Student: The target is an RHS Repeat family protein from Pseudomonas.

Target sequence: MIQGIKRIVAIEGEPSPNCPSSNSTFTYDDQGLLTSKRDNNGNLTTYQYNARGLETSRTEAAGTPQARTITTDWHPSLFLPVQVSEPGRITRYQYDAEGRKTGETVTTR

Starting minibinder sequence: SIWRVRFIDNGVLKELIIKANADLDRKMKALKAEAEDVTDKGGTNMNPDEFLRKNSDVMDRVKEVYKESLANQ

Folding the sequences together gives this model.
């Protein structure tokens, strides 16, 4: 039950001589999950989720030439990643029946 | 210094205006950094309930700074 949960949308401070005004802003979907964040330096990160509410994708530096997208495939029943894909790198995780990690493999390109 | 914090509470957008002395200004800067950090470190490796709880905890602490700012007026 997520009743009573507060979600920050913006924290905005008065600018100072050595730190021009910059703001942290956050957006959310109808289920209350974070869909975007803009940090103090103006960097935008966007997020996507599966039907279980687990993060399947995030794009750092979204909307720029330096954008990088990280995707995650999740264990079917546990809060455990089974694969994380990044530019030039795929990490796969293996688990036993109790959810203990038994292996990890990295593929680079 | 003056801070504007906008947040969603039970589906309703709300706003706090915080008139902060030097001590409260430092607290607000730290809380802003913490809110950014929660979203940076928890998204891929944090279950949704833990993320929402941590984000809400930061907002609760912002409300405590707000209350303290009113006592200073």
């Amino acid at each position: 039950m997520i009743q009573g949960i507060k979600r920050i949308v913006a924290i905005e401070g008065e600018p100072s001589p050595n730190c021009p005004s910059s703001n942290s802003t956050f957006t959310y979907d109808d289920q209350g999950l974070l869909t975007s964040k803009r940090d103090n330096n103006g960097n935008l990160t966007t997020y996507q989720y599966n039907a279980r509410g687990l993060e399947t994708s995030r794009t750092e530096a979204a909307g720029t030439p330096q954008a990088r997208t990280i995707t995650t495939d999740w264990h079917p029943s546990l809060f455990l990643p089974v694969q994380v894909s990044e530019p030039g790198r795929i990490t796969r995780y293996q688990y036993d029946a109790e959810g203990r990690k038994t292996g990890e493999t990295v593929t680079t390109r | 210094s003056i801070w504007r914090v906008r947040f969603i509470d039970n589906g309703v957008l709300k706003e706090l205006i915080i008139k902060a002395n030097a001590d409260l200004d430092r607290k607000m800067k730290a809380l802003k950094a913490e809110a950014e950090d929660v979203t940076d470190k928890g998204g891929t490796n944090m279950n949704p309930d833990e993320f929402l709880r941590k984000n809400s905890d930061v907002m609760d602490r912002v409300k405590e700074v707000y209350k303290e700012s009113l006592a200073n007026q």

Tutor: All structures and binding effects here are computed rather than measured, so they may be mistaken.

Student: What happens when the binder takes p.Gly43Arg, p.Asn47Tyr, p.Pro48Tyr and p.Ser56Asp together?

Tutor: This step is predicted to weaken binding, so the start remains the incumbent, our best design so far. Originally, Gly43 grazes target Glu55 and Arg58, Asn47 meets target Phe79, Pro48 rests on target Gly53 and Leu54, and Ser56 hydrogen-bonds to the backbone of target Lys6. The variant cannot be placed reliably. Crowding is plausible, but no single edit can be blamed.

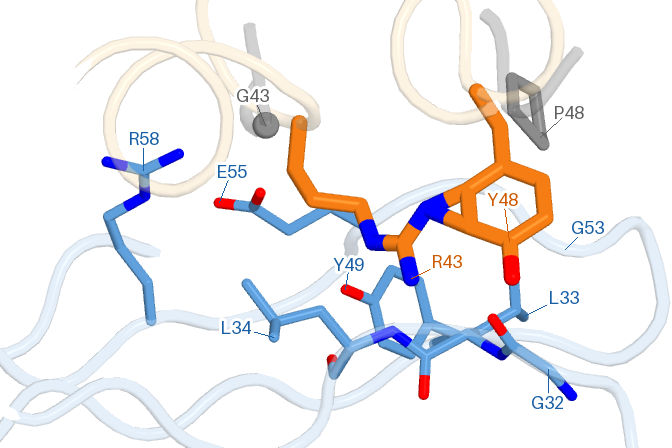
Edits p.Pro48Tyr and p.Gly43Arg are overlaid on the earlier pose, with old side chains gray, new ones orange, and target residues, including Gly53, Glu55 and Arg58, blue. Each close-up shows one of several predicted models, with close polar atoms joined by dashes; the description keeps to bonds found in a majority of the models.

Student: What about p.Asp60Tyr, in helix 2?

Tutor: Binding is predicted to weaken. Asp60 forms a salt bridge with target Lys6, which neutral tyrosine cannot replace, and the variant's placement is uncertain.

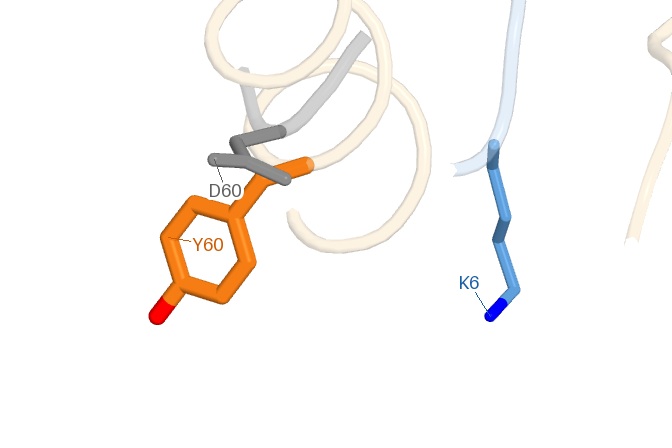
Edit p.Asp60Tyr appears with target Lys6.

Student: And p.Asn45Glu, in the loop between the helices?

Tutor: It is predicted to strengthen binding and joins the incumbent. Neither residue touches the target steadily, while binder Thr39 loses contact with target Lys37, and binder Thr44 with target Thr72. The contacts do not explain the gain.

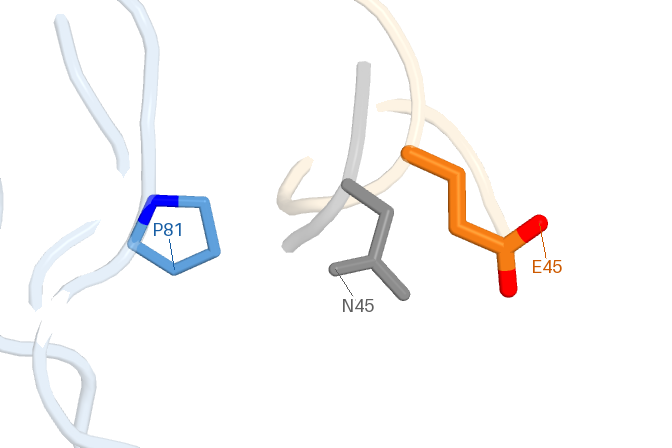
Edit p.Asn45Glu is shown with target Pro81.

Student: What does p.Met28Glu do in helix 1?

Tutor: It is predicted to weaken binding greatly. Met28 only brushes target Ile11, yet no dependable complex emerges with glutamate. Methionine may support the binder's own fold.

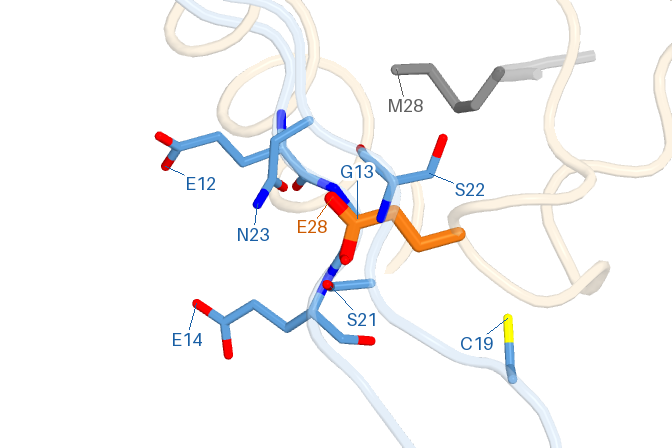
Edit p.Met28Glu is overlaid on the earlier pose with target Glu12, Glu14 and Cys19.

Student: How about p.Arg6Met, p.Phe7Pro, p.Ile8Arg and p.Lys63Tyr?

Tutor: Predicted binding weakens sharply, with no trustworthy placement. In the incumbent's strand 1, Arg6 pairs backbones with target Val9 and Ala10, and Ile8 with target Arg7. Arg6 also forms a salt bridge with target Glu12, while binder Phe7 and Lys63 touch target Lys6. Proline could disrupt the pairing, though this step does not isolate it.

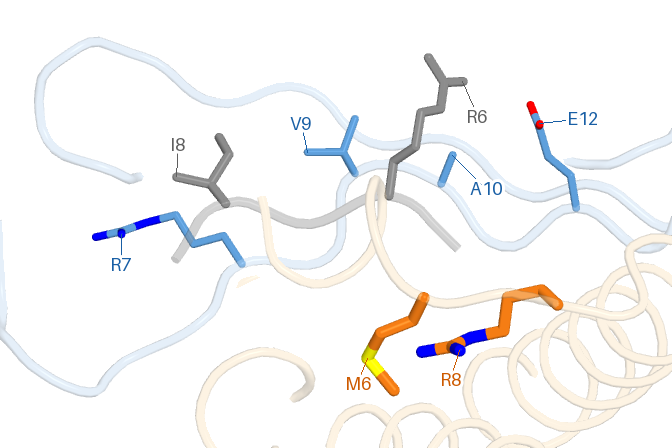
Edits p.Ile8Arg and p.Arg6Met are overlaid on the earlier pose with target Arg7, Val9, Ala10 and Glu12.

Student: And p.Ile8Ser, p.Glu36Leu, p.Met46Val and p.Met59Glu?

Tutor: Together they are predicted to weaken binding greatly. Binder Ile8 lies against target Val9, Glu36 hydrogen-bonds to target Ser24, Met46 grazes target Phe79, and Met59 covers target Lys6 and Ile8. The variant's pose is unresolved, so lost packing and hydrogen bonding are only inferences.

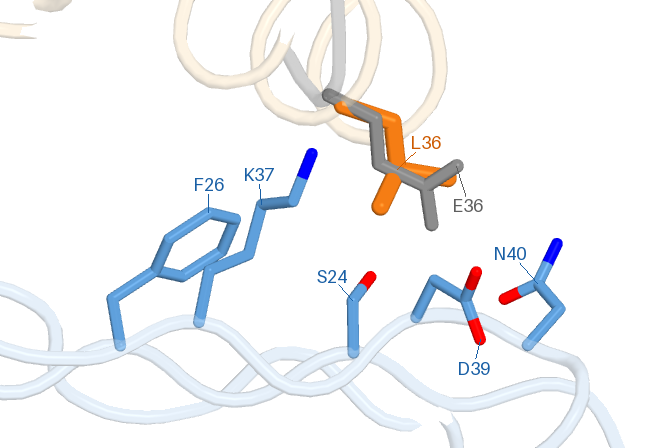
Edit p.Glu36Leu appears with target Ser24, Phe26 and Lys37.

Student: What comes of p.Lys32Tyr, in helix 1?

Tutor: A large weakening is predicted. Lys32 lies along target Ile11 and Asn23 and hydrogen-bonds to target Ser22 and Ser24. Without a reliable pose for the variant, the contacts cannot say why tyrosine fares poorly here.

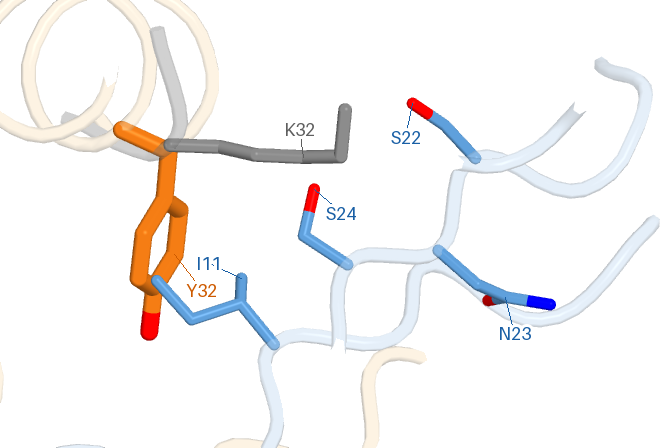
Edit p.Lys32Tyr is overlaid on the earlier pose with target Ile11, Ser22, Asn23 and Ser24.

Student: What about p.Ile2Asn, p.Arg4Asn, p.Thr39Val and p.Asn47Val?

Tutor: This step is predicted to weaken binding severely, leaving no convincing complex. Binder Ile2 and Arg4 pair backbones with target Glu14 and Glu12, Thr39 touches target Phe26 and Leu34, and Asn47 meets target Phe79. Losing Arg4's salt bridge to target Glu12 may contribute, as may asparagine's poor fit to strands.

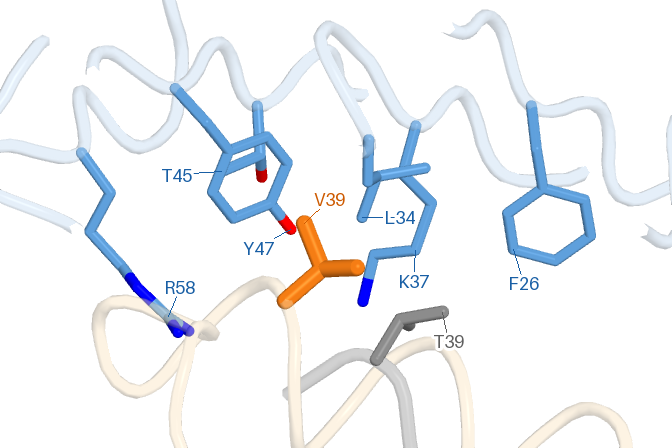
Edit p.Thr39Val is overlaid on the earlier pose with target Phe26, Leu34 and Lys37.

Student: And p.Ile2Leu?

Tutor: Predicted binding is essentially unchanged, so the incumbent stays. Both residues make the backbone hydrogen bond to target Glu14, which does not directly involve the side chain.

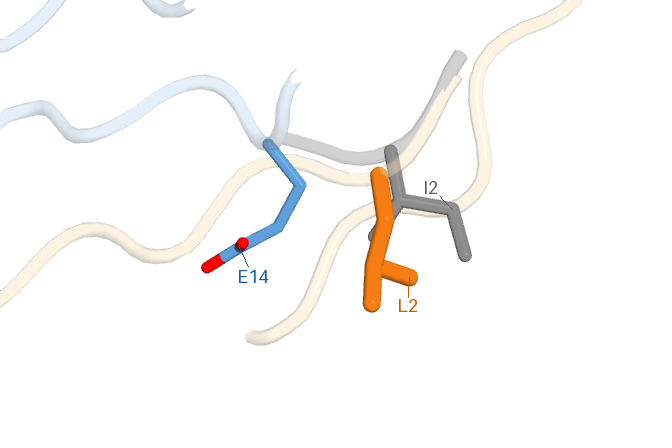
Edit p.Ile2Leu is shown with target Glu14.

Student: How does p.Met28Phe fare?

Tutor: It is predicted to weaken binding greatly, and its pose is uncertain. Methionine's faint contact with target Ile11 explains little. Since both a charge and a ring do badly, this position may need a flexible, nonpolar side chain.

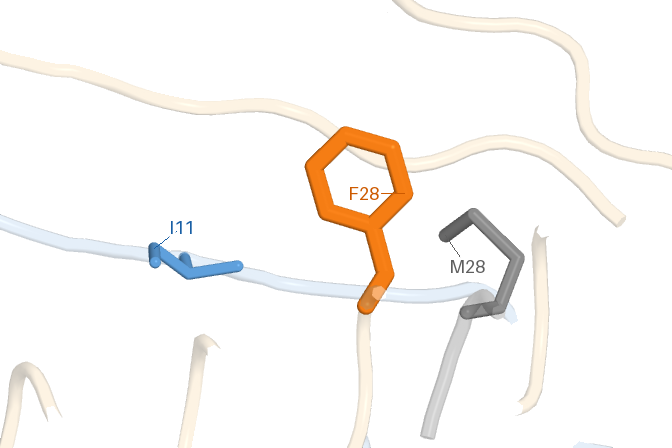
Edit p.Met28Phe appears with target Ile11.

Student: And p.Phe7Lys?

Tutor: Much weaker binding is predicted. Phe7 rests against target Lys6, so lysine could bring like charges together, although no reliable pose confirms this.

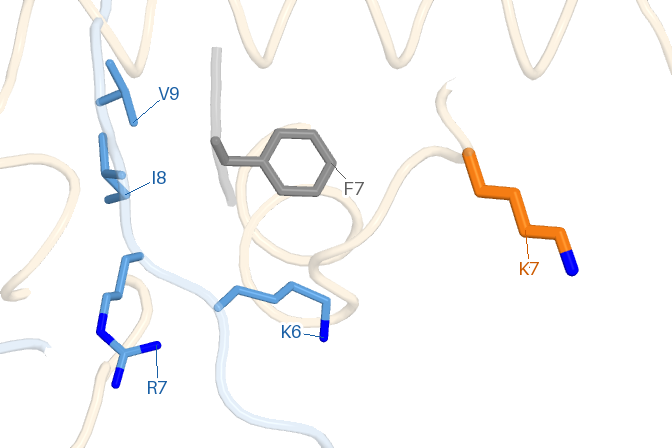
Edit p.Phe7Lys is overlaid on the earlier pose with target Lys6, Arg7, Ile8 and Val9.

Student: What does p.Ser56Asp do alone?

Tutor: On this incumbent, it is predicted to weaken binding sharply. Ser56, in helix 2, touches target Ile5 and Lys6 and hydrogen-bonds to the latter's backbone. The variant cannot be placed with confidence, leaving the cause unclear.

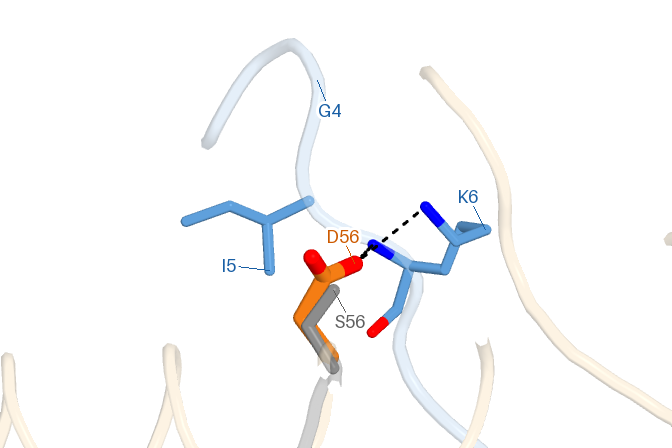
Edit p.Ser56Asp appears with target Gly4, Ile5 and Lys6.

Student: What about p.Thr39Met, in helix 1?

Tutor: It is predicted to strengthen binding greatly and is carried forward. Like threonine, methionine contacts target Phe26 and Leu34, but its longer nonpolar chain probably fills that hydrophobic patch better. Binder Gly43 also gains a backbone hydrogen bond with target Glu55, though some contacts disappear, including Arg4's salt bridge to target Glu12.

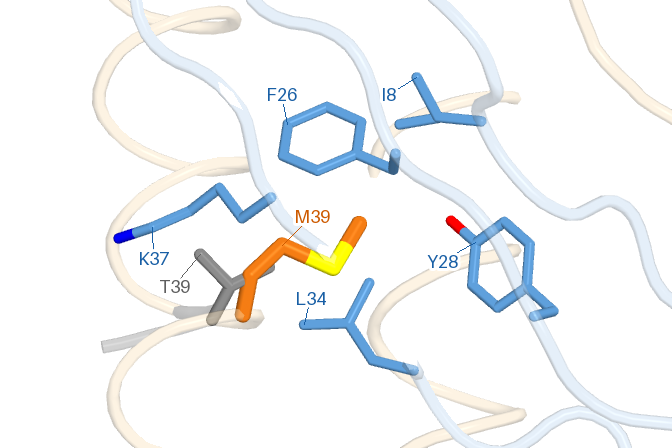
Edit p.Thr39Met is shown with target Phe26, Tyr28 and Leu34.

Student: And p.Ile2Leu on this incumbent?

Tutor: Predicted binding again holds level, and Ile2 stays. The backbone bond to target Glu14 persists, and Arg4 regains its salt bridge to target Glu12 without evident benefit.

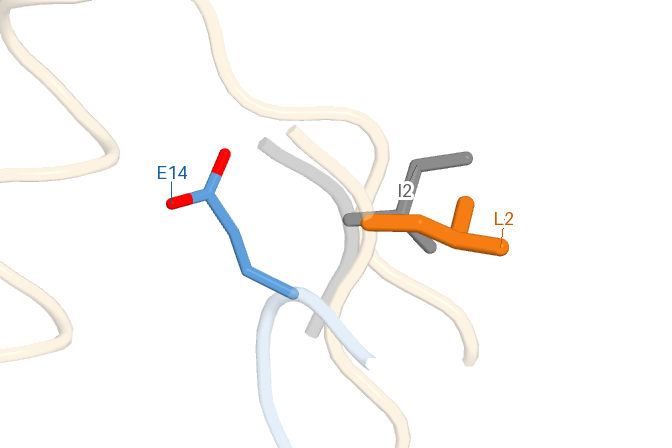
Edit p.Ile2Leu appears with target Glu14.

Student: What does p.Lys32Tyr do here?

Tutor: Now it is predicted to strengthen binding, and it enters the incumbent. Tyrosine spreads across target Ile11, Ser22, Asn23 and Ser24, keeping lysine's hydrogen bond to Ser24 but not Ser22. Only Met39 distinguishes this from the earlier tyrosine variant, so it may seat helix 1 in a way that accommodates the ring.

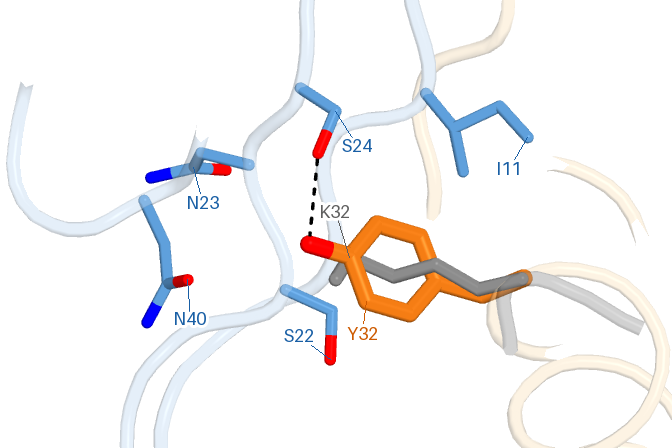
Edit p.Lys32Tyr is shown with target Ile11, Ser22, Asn23 and Ser24.

Student: How about p.Phe7Tyr, p.Asn47Glu, p.Ser56Asp and p.Lys63Leu?

Tutor: The combination is predicted to strengthen binding, and all four are kept. Asp56 retains a hydrogen bond to the backbone of target Lys6 and adds a salt bridge. Leu63 touches that lysine without Lys63's like charge, Tyr7 preserves the ring contact with it, and Glu47 meets target Phe79 more fully. A less positive neighborhood plausibly suits target Lys6, but no edit earns sole credit, especially as Asp56 alone fares badly on an earlier incumbent.

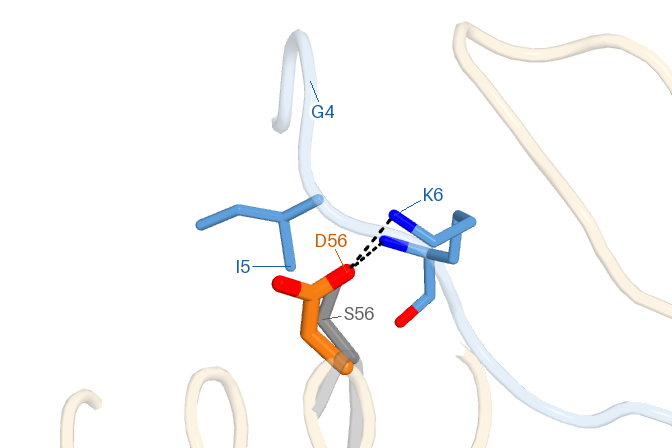
Edit p.Ser56Asp is shown with target Gly4, Ile5 and Lys6.

Student: And p.Asp56Pro?

Tutor: Binding is predicted to weaken greatly. Proline still touches target Ile5 but loses the hydrogen bond and salt bridge to target Lys6. Its lack of both an amide hydrogen and a charge probably matters.

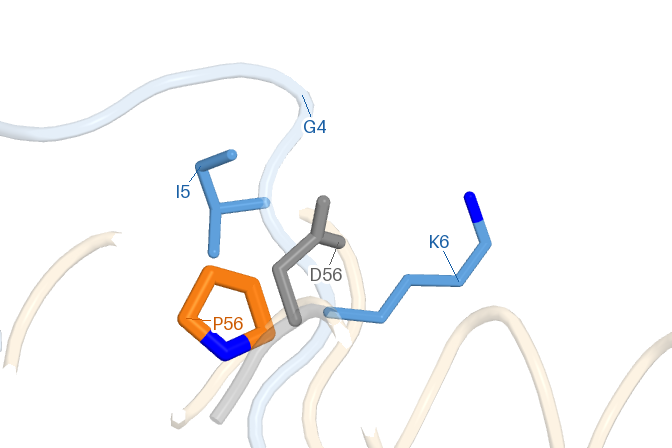
Edit p.Asp56Pro appears with target Gly4, Ile5 and Lys6.

Student: What about p.Val5Ala, in strand 1?

Tutor: Predicted binding is about the same, so Val5 stays. Valine leans on target Ile11, whereas alanine merely grazes target Ala10, suggesting that valine's contact is dispensable.

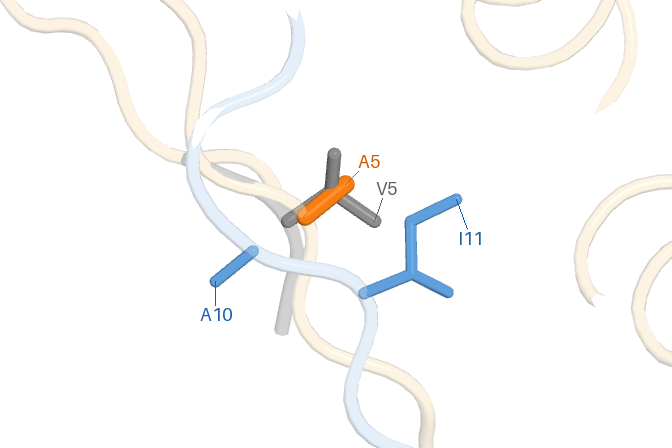
Edit p.Val5Ala is shown with target Ala10 and Ile11.

Student: And p.Lys29Gln, in helix 1?

Tutor: It makes no appreciable difference to predicted binding and is not kept. Glutamine loses lysine's contact with target Cys19, which appears to contribute little.

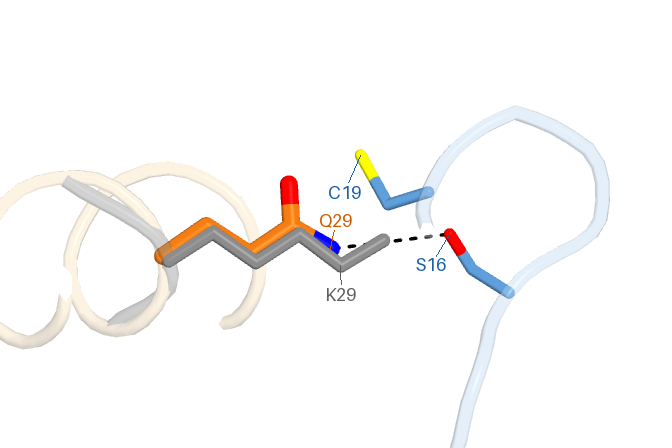
Edit p.Lys29Gln appears with target Ser16 and Cys19.

Student: Which design is best overall?

Tutor: The incumbent carrying p.Phe7Tyr, p.Lys32Tyr, p.Thr39Met, p.Asn45Glu, p.Asn47Glu, p.Ser56Asp and p.Lys63Leu. It is predicted to bind far more strongly than the start, with a confidently modelled interface.

Its sequence: SIWRVRYIDNGVLKELIIKANADLDRKMKALYAEAEDVMDKGGTEMEPDEFLRKNDDVMDRVLEVYKESLANQ

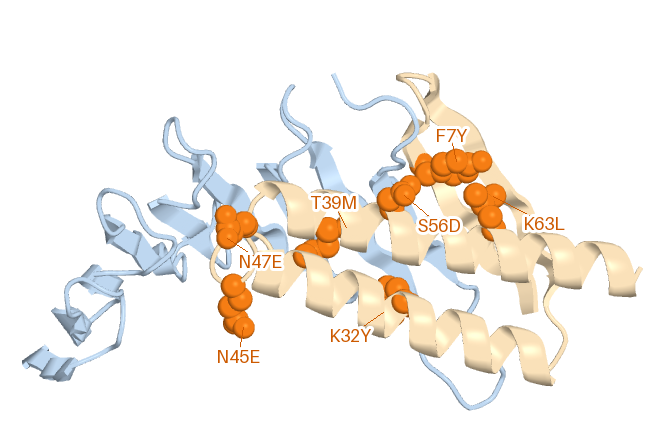
The whole complex shows the target in pale blue, the binder in pale orange, and side chains differing from the start as orange spheres.

Student: What does this target want from a binder?

Tutor: The predictions favor a binder strand whose positions 2, 4, 6 and 8 pair with the target's backbone from Arg7 to Glu14. In helix 1, they favor a long nonpolar methionine at 39 against target Phe26 and Leu34 and, with that present, tyrosine at 32 across target Ile11 and Ser22 to Ser24. Around target Lys6, they favor a combination of an aromatic ring at binder position 7, acids at 56 and 60, and nonpolar residues at 59 and 63. Glutamate at binder position 45 helps for unclear reasons.

Binder positions 2, 5 and 29 tolerate the modest changes tried singly. The predictions argue against lysine at 7, proline at 56, tyrosine at 60, and glutamate or phenylalanine at 28, and against assuming that Tyr32 or Asp56 will help outside the setting that accommodates it.